# Mutating a minibinder against a SnoaL-like protein

The surface this minibinder covers is mostly helical, bordered by loops and strand residues, and mixes small nonpolar side chains with polar and charged ones. It belongs to a SnoaL-like domain-containing protein from Enterobacterales.

Target sequence: MNENPSIAVVLDALQRVVACSQHQPALIAELFSEDYRQQVDGKALDYAQFMQHMALLKQLTRSMALDIIAVAGQGEAVLTHHQVRVEKRDGGRSLVKVLAHFTVRDGKICACDELTQLLEGEHGDRDLGSRVSA

Starting binder, 74 residues: MLLSKYRLEISKFPLDGDREMYAIIVVLGDKRRYLFLYEENGRYYVIFRGRVYEVDEEEFERILRGEVEEFLRR

The two are predicted to dock like this:
């Protein structure tokens, strides 16, 4: 039985924000705090850049399918091991492994620090998890 | 109530279809506030401090011109 509510918030965000084919700015505002900071392979995004990143990602992709391999939580910290299978609108496909550390406060995600590894796809797909401009 | 001195950084980025989203970053000294503006199905929305507000077209355009003080007081 999972008694850590922070895990539920993170899984909800991964499944409903990340794995959705459409950009959902209202849902992002519900699940992520305004002081949100993200690190992806050392590249930093603030809240506005994250919103822009998600919009761009949904423009570039037809679908994203999530496979959650493991999740653990303690207090405000949630750690995930997941993979994202990406079907790009240009017909290309990518598979990305993600190891992520989320921080949840007051029912919202305020931080994520993640490492990604492109398992399948084109070399240019290495920055899909952090791209903010085409 | 009067707000402190601030400046605006306004940017625009595409959404799906032909829609666009605007980000307004309000710089208040060392602090930042964010407004996101978008249209969906003929309706106009502002996202501020984790809440979604529906506004009419006239208010939407005023905010895009930089008239953000009403929201900053919320």
């Amino acid at each position: 039985m999972n008694e850590n509510p922070s895990i539920a918030v993170v899984l909800d965000a991964l499944q409903r924000v990340v794995a959705c084919s459409q950009h959902q700015p209202a849902l992002i505002a519900e699940l992520f705090s305004e002081d949100y900071r993200q690190q992806v392979d050392g590249k930093a995004l603030d809240y506005a850049q994250f919103m822009q990143h998600m919009a761009l990602l949904k423009q570039l992709t037809r679908s994203m399918a999530l496979d959650i391999i493991a999740v653990a939580g303690q207090g405000e910290a949630v750690l995930t091991h997941h993979q994202v299978r990406v079907e790009k609108r240009d017909g290309g496909r990518s598979l990305v492994k993600v190891l992520a550390h989320f921080t949840v406060r007051d029912g919202k995600i305020c931080a994520c620090d993640e490492l990604t590894q492109l398992l399948e796809g084109e070399h240019g797909d290495r920055d899909l998890g952090s791209r903010v401009s085409a | 109530m009067l707000l402190s001195k601030y400046r605006l950084e306004i940017s625009k980025f595409p959404l799906d279809g032909d829609r666009e989203m605007y980000a307004i970053i309000v710089v208040l000294g060392d602090k930042r506030r964010y407004l996101f503006l978008y249209e969906e199905n003929g309706r106009y929305y502002v996202i501020f401090r984790g809440r979604v507000y529906e506004v009419d077209e006239e208010e939407f355009e005023r905010i895009l011109r930089g008239e953000v003080e009403e929201f900053l007081r919320r």

All structures and binding changes here are computed, with a model judging predicted interfaces, and nothing is measured. Each round mutates the best design so far, called the reference. Mutated positions always belong to the binder.

## Round 1

Methionine 21 to glutamate puts a charge on the second strand. The starting design has no reliable placement on the target, so its residues have no assignable contacts. Predicted binding is essentially unchanged, and the start remains the reference. The mutant's placement is also uncertain.

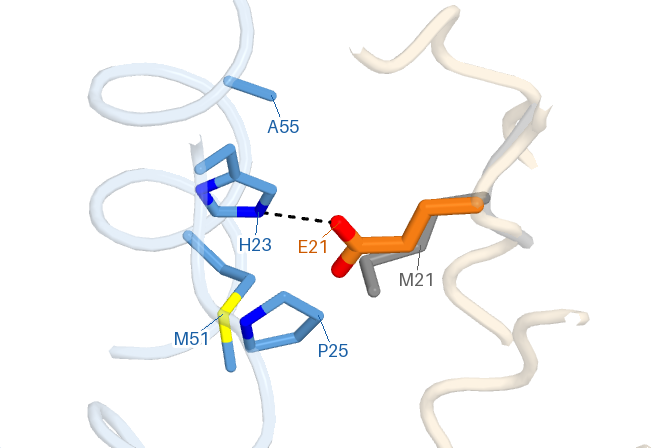
Methionine 21 to glutamate (old side chain gray, new orange), with target His23, Pro25, Met51 and Ala55 in blue. The close-ups each come from a single predicted structure, whose polar contacts are dashed; some don't hold up in repeat predictions, and the text doesn't count them.

## Round 2

Tyrosine 38 to glutamate exchanges a third-strand aromatic ring for an acid. Predicted affinity is lower, and the mutation is dropped. With neither version docked convincingly, no particular contact can be blamed.

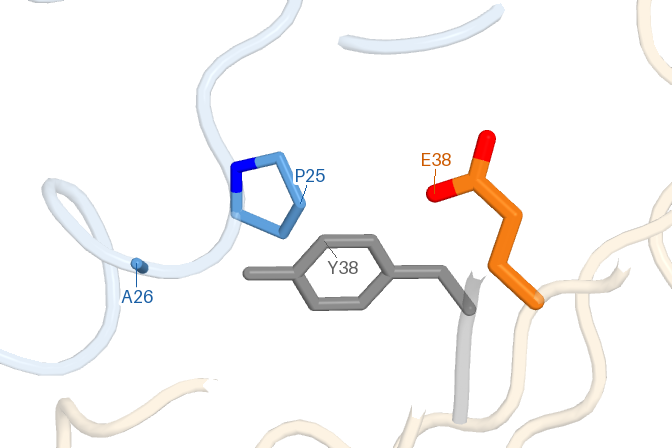
Tyrosine 38 to glutamate, with target Pro25 and Ala26.

## Round 3

Three strands change together: phenylalanine 13 to methionine, methionine 21 to glutamine and isoleucine 47 to threonine. The modelled interface deteriorates. The set makes these strands more polar overall, but its effects cannot be separated.

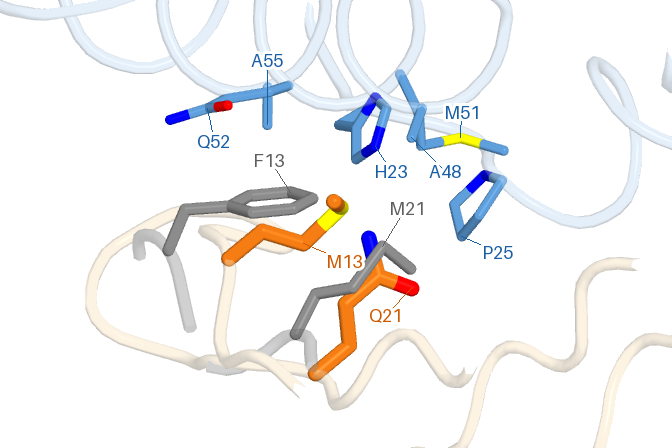
Phenylalanine 13 to methionine and methionine 21 to glutamine, with target His23, Pro25, Met51 and Gln52.

## Round 4

Arginine 49 to isoleucine replaces a loop's positive charge with a branched hydrocarbon. This is predicted to destabilize the complex. The binder still has no settled position, leaving the cause open.

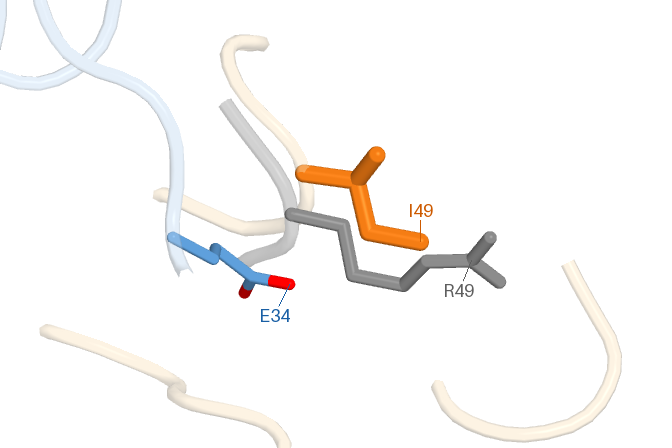
Arginine 49 to isoleucine, with target Glu34.

## Round 5

The third strand takes arginine 33 to glutamate, tyrosine 34 to methionine and phenylalanine 36 to isoleucine. Predicted binding is weaker. A charge reverses and two rings disappear at once, and the uncertain docking cannot show which matters.

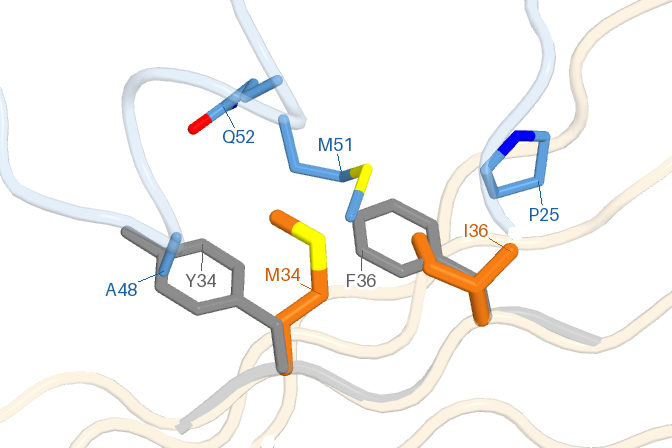
Tyrosine 34 to methionine and phenylalanine 36 to isoleucine, with the old binder laid onto the new pose beside target Pro25, Ala48, Met51 and Gln52.

## Round 6

Arginine 49 to lysine keeps the loop's positive charge. Predicted affinity stays about level, so the reference stands. Taken with round 4, this suggests a polar or basic residue suits the loop better than isoleucine, though no target partner is established.

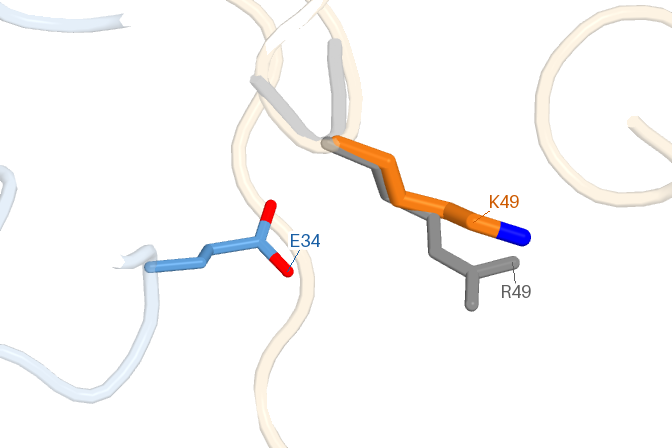
Arginine 49 to lysine, with target Glu34.

## Round 7

Valine 52 to isoleucine adds one carbon on the fifth strand. The modelled interface deteriorates, and there are no dependable contacts to explain why.

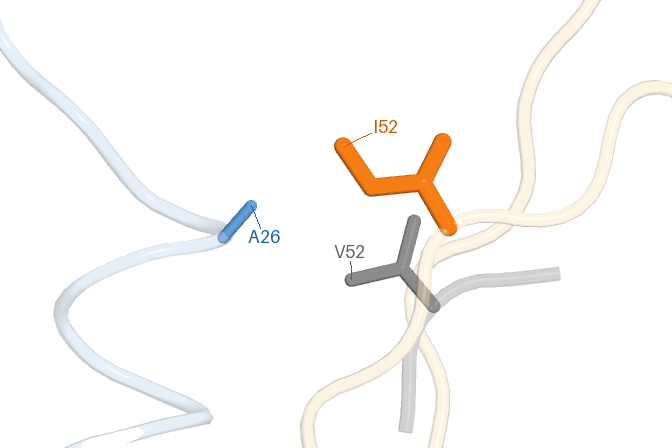
Valine 52 to isoleucine, with target Ala26.

## Round 8

Glycine 50 to isoleucine introduces bulk into a loop. Predicted binding weakens, and the placement remains doubtful. Glycine allows backbone angles that isoleucine disfavors, so strain in the loop is one possibility.

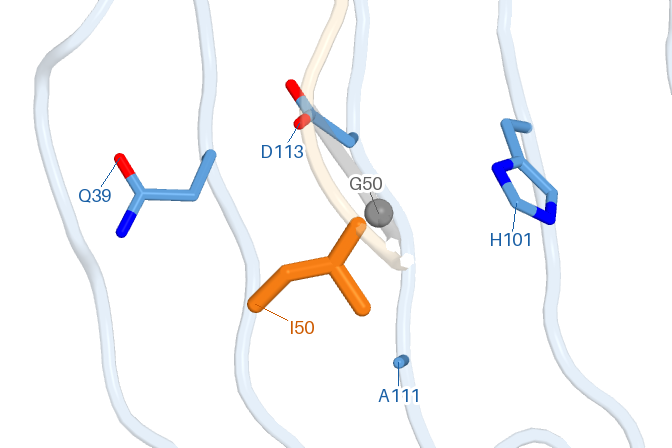
Glycine 50 to isoleucine, with the old binder laid onto the new pose beside target Gln39, His101, Ala111 and Asp113.

## Round 9

Arginine 33 to tyrosine and phenylalanine 36 to isoleucine, on the third strand, accompany isoleucine 47 to glutamate on the fourth. Together they are predicted to destabilize the complex. No trustworthy arrangement emerges, and the start is still the reference.

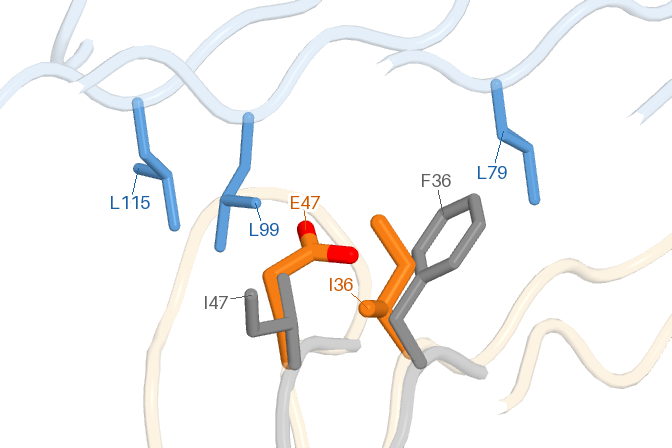
Phenylalanine 36 to isoleucine and isoleucine 47 to glutamate, with the old binder laid onto the new pose beside target Leu79, Leu99 and Leu115.

## Round 10

Leucine 15 to isoleucine moves a side-chain branch nearer the backbone of the first strand. Predicted binding is far stronger, and this design becomes the reference.

The binder now has a defined position, with Ile15 resting against the target's His23. Isoleucine favors strand conformations and may steady this part of the binder, although one contact hardly explains so large a change.

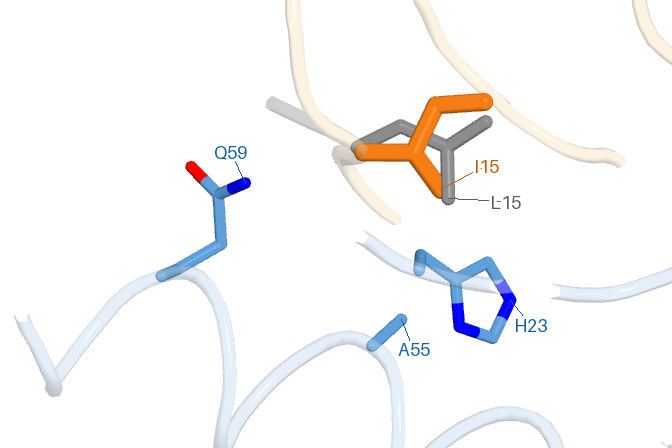
Leucine 15 to isoleucine, with target His23, Ala55 and Gln59.

## Round 11

Methionine 21 to glutamate is tried on the new reference, where the methionine lies against target Pro25 and Met51. Predicted affinity is much lower, and the mutation is discarded. The defined placement is lost, perhaps because, with these neighbors, a carboxylate cannot replace methionine's nonpolar packing.

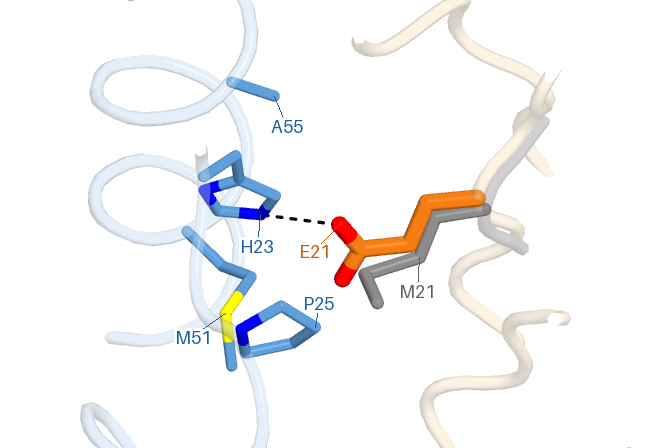
Methionine 21 to glutamate, with target His23, Pro25, Met51 and Ala55.

## Round 12

Phenylalanine 13 to tryptophan enlarges a first-strand ring that touches target Met51, Gln52 and Ala55. The modelled interface deteriorates sharply.

Trp13 keeps Met51 and Gln52 but loses Ala55. Binder Ile25 also leaves target Ala48, while target Glu34 loses its salt bridge with binder Arg33 and its hydrogen bond with the backbone of binder Tyr34. In this setting, the larger ring seems to shift the binder.

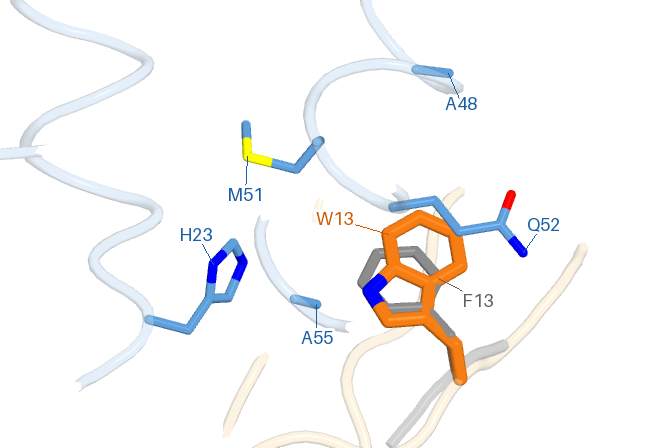
Phenylalanine 13 to tryptophan, with target Ala48, Met51, Gln52 and Ala55.

## Round 13

This round combines proline 14 to aspartate, tyrosine 34 to arginine and glycine 50 to aspartate. Pro14 grazes target Ala55 and Gln59, and Gly50 grazes target Ala29 and Lys108. Tyr34 packs against target Glu34, Tyr47 and Ala48, and its backbone hydrogen-bonds to Glu34.

Predicted binding is far weaker, and the binder no longer docks reliably. Losing the well-connected tyrosine is a plausible cause, but it is not tested alone.

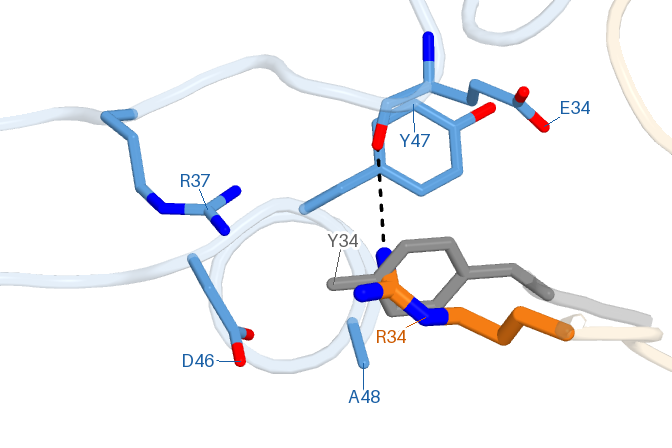
Tyrosine 34 to arginine, with target Glu34, Arg37, Asp46, Tyr47 and Ala48.

## Round 14

Phenylalanine 13 to leucine puts a smaller, nonaromatic side chain in place of the ring facing target Met51, Gln52 and Ala55. It is predicted to destabilize the complex severely. The placement becomes uncertain, suggesting that leucine covers too little of this helix.

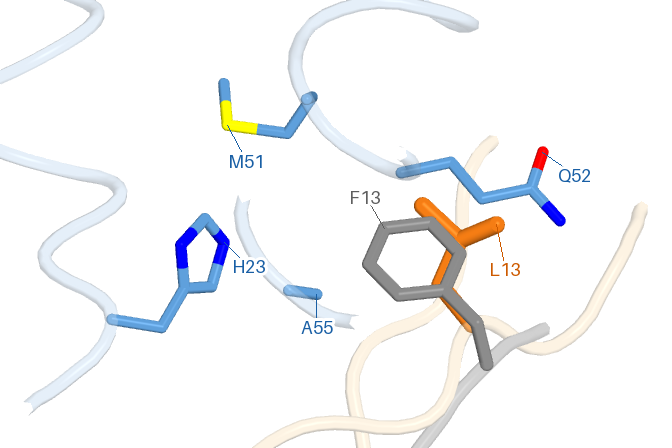
Phenylalanine 13 to leucine, with target Met51, Gln52 and Ala55.

## Round 15

Phenylalanine 13 to tryptophan and methionine 21 to glutamate are joined by valine 52 to threonine. In the reference, Phe13 contacts target Met51, Gln52 and Ala55, Met21 contacts target Pro25 and Met51, and Val52 contacts target Ala26. Predicted affinity is higher, and all three mutations enter the reference.

Trp13 lies on Met51 and Gln52, and Thr52 only brushes Ala26. Glu21 touches Pro25 and hydrogen-bonds to target His23, whose backbone loses a hydrogen bond with binder Asp16. The first two mutations each fare badly alone, so the effects are not additive. Glutamate may leave room for the larger ring, but threonine's share is unknown.

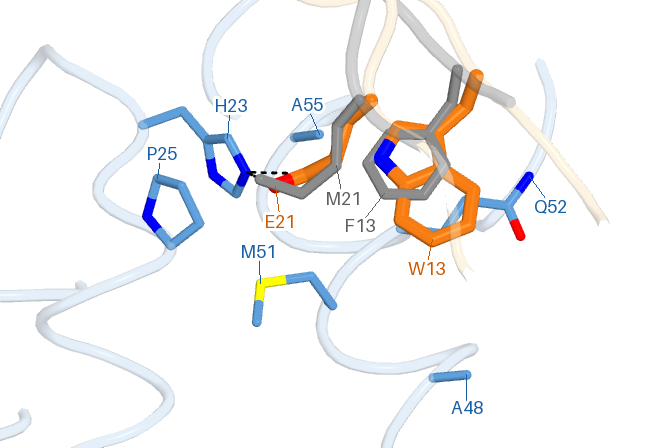
Phenylalanine 13 to tryptophan and methionine 21 to glutamate, with target His23, Pro25, Met51 and Gln52.

## Round 16

The mutations are tyrosine 38 to threonine, arginine 43 to lysine on the fourth strand, and glutamate 69 to aspartate in the second helix. Only Tyr38 has a steady partner, the target's Pro25. The modelled interface deteriorates greatly, and the set is dropped.

None of the new residues holds a contact, although binder Ile47 gains one with target Ala26. Aromatic rings stack well on proline, so losing Tyr38 is the likeliest cause, though it is not isolated here.

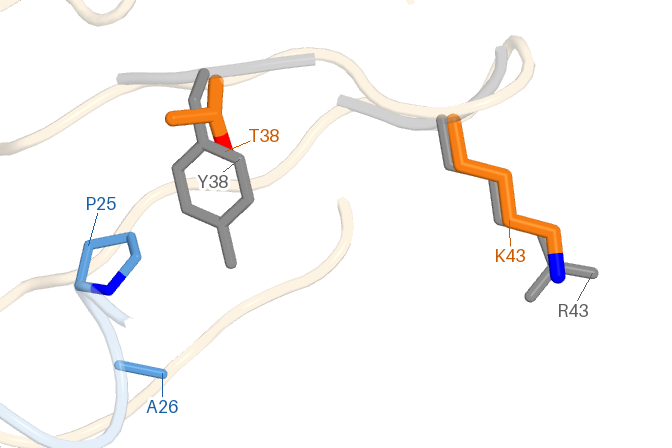
Tyrosine 38 to threonine and arginine 43 to lysine, with target Pro25 and Ala26.

## Round 17

Proline 14 to lysine, alanine 23 to glycine and arginine 33 to alanine come together. Pro14 sits against target Gln59, Ala23 skims target Ala48, and Arg33 forms a salt bridge with target Glu34. Predicted affinity is far lower, and the reference stays.

The binder's position is again unresolved. Removing the charge pair could be responsible, as could a backbone loosened by losing proline and gaining glycine.

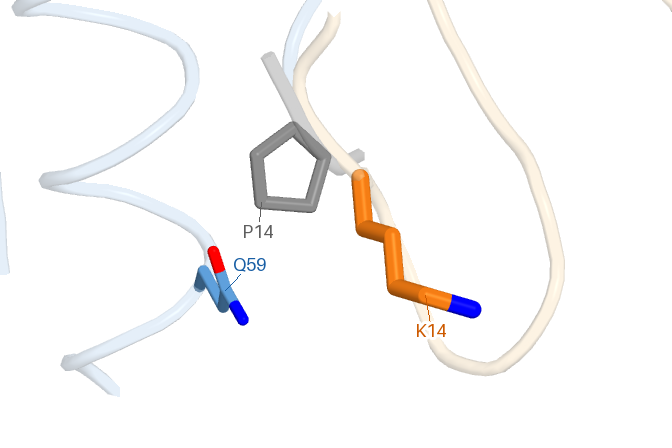
Proline 14 to lysine, with target Gln59.

## Round 18

Isoleucine 25 to threonine, on the second strand, is combined with arginine 32 to lysine on the third and aspartate 56 to serine in a loop. Ile25 packs against target Ala48, while the other two have no lasting contact. The set is predicted to stabilize the complex and becomes the reference.

Lys32 forms a salt bridge with target Asp46, Thr25 keeps only a faint touch on Ala48, and Ser56 has no steady partner. The new charge pair may outweigh the reduced packing, but no variant separates the three.

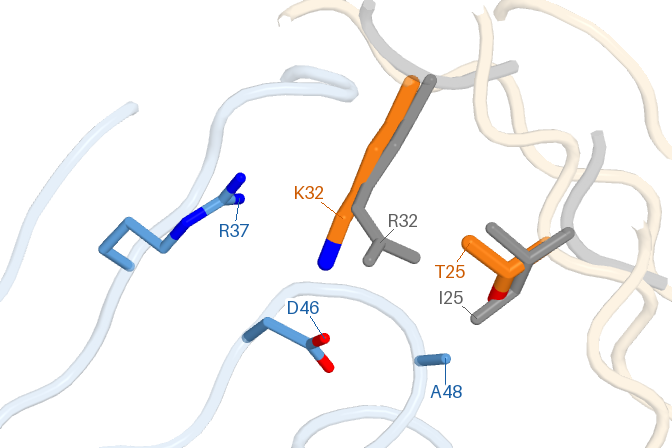
Arginine 32 to lysine and isoleucine 25 to threonine, with target Arg37, Asp46 and Ala48.

## What the predictions favor

The best design carries the mutations from rounds 10, 15 and 18. Its modelled interface is confident, and its predicted binding is far stronger than the start's.

Final binder: MLLSKYRLEISKWPIDGDREEYAITVVLGDKKRYLFLYEENGRYYVIFRGRTYEVSEEEFERILRGEVEEFLRR

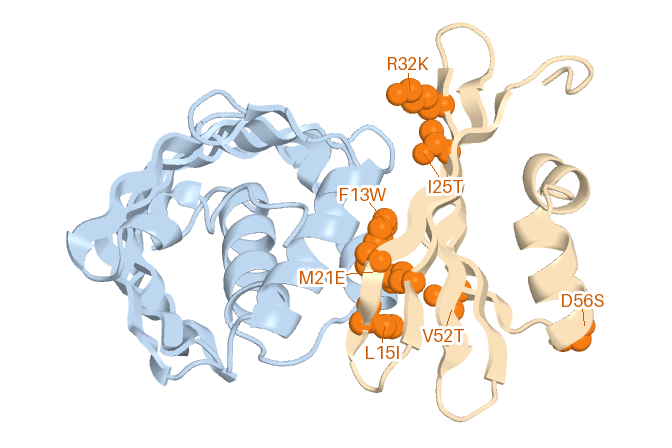
The final complex, with the target pale blue, the binder pale orange and side chains that differ from the start as orange spheres.

The predictions favor aromatic cover for the target's helices. Binder Trp13 meets target Met51 and Gln52, while binder Tyr34 and Phe36 cover target Tyr47 and Ala48, with Phe36 also reaching Met51. Binder Tyr38 and the nonpolar Ile47 lie against target Pro25, and Ile47 also touches Ala26. Isoleucine at binder position 15 brings the clearest single predicted gain, although it is not among the final main contacts.

Around this core, the target's acids pair with basic side chains: Asp46 with binder Lys32, and Glu34 with binder Arg33. Binder Glu21 hydrogen-bonds to target His23, and the backbones of binder Asp16 and Tyr34 bond to target Gln59 and Glu34, respectively.

The predictions argue against leucine at binder position 13, and against introducing Trp13 or Glu21 alone, since they succeed only together and alongside Thr52. They also discourage replacing the rings at 34, 36 and 38 or the arginine at 33, though that evidence comes mostly from combined mutations.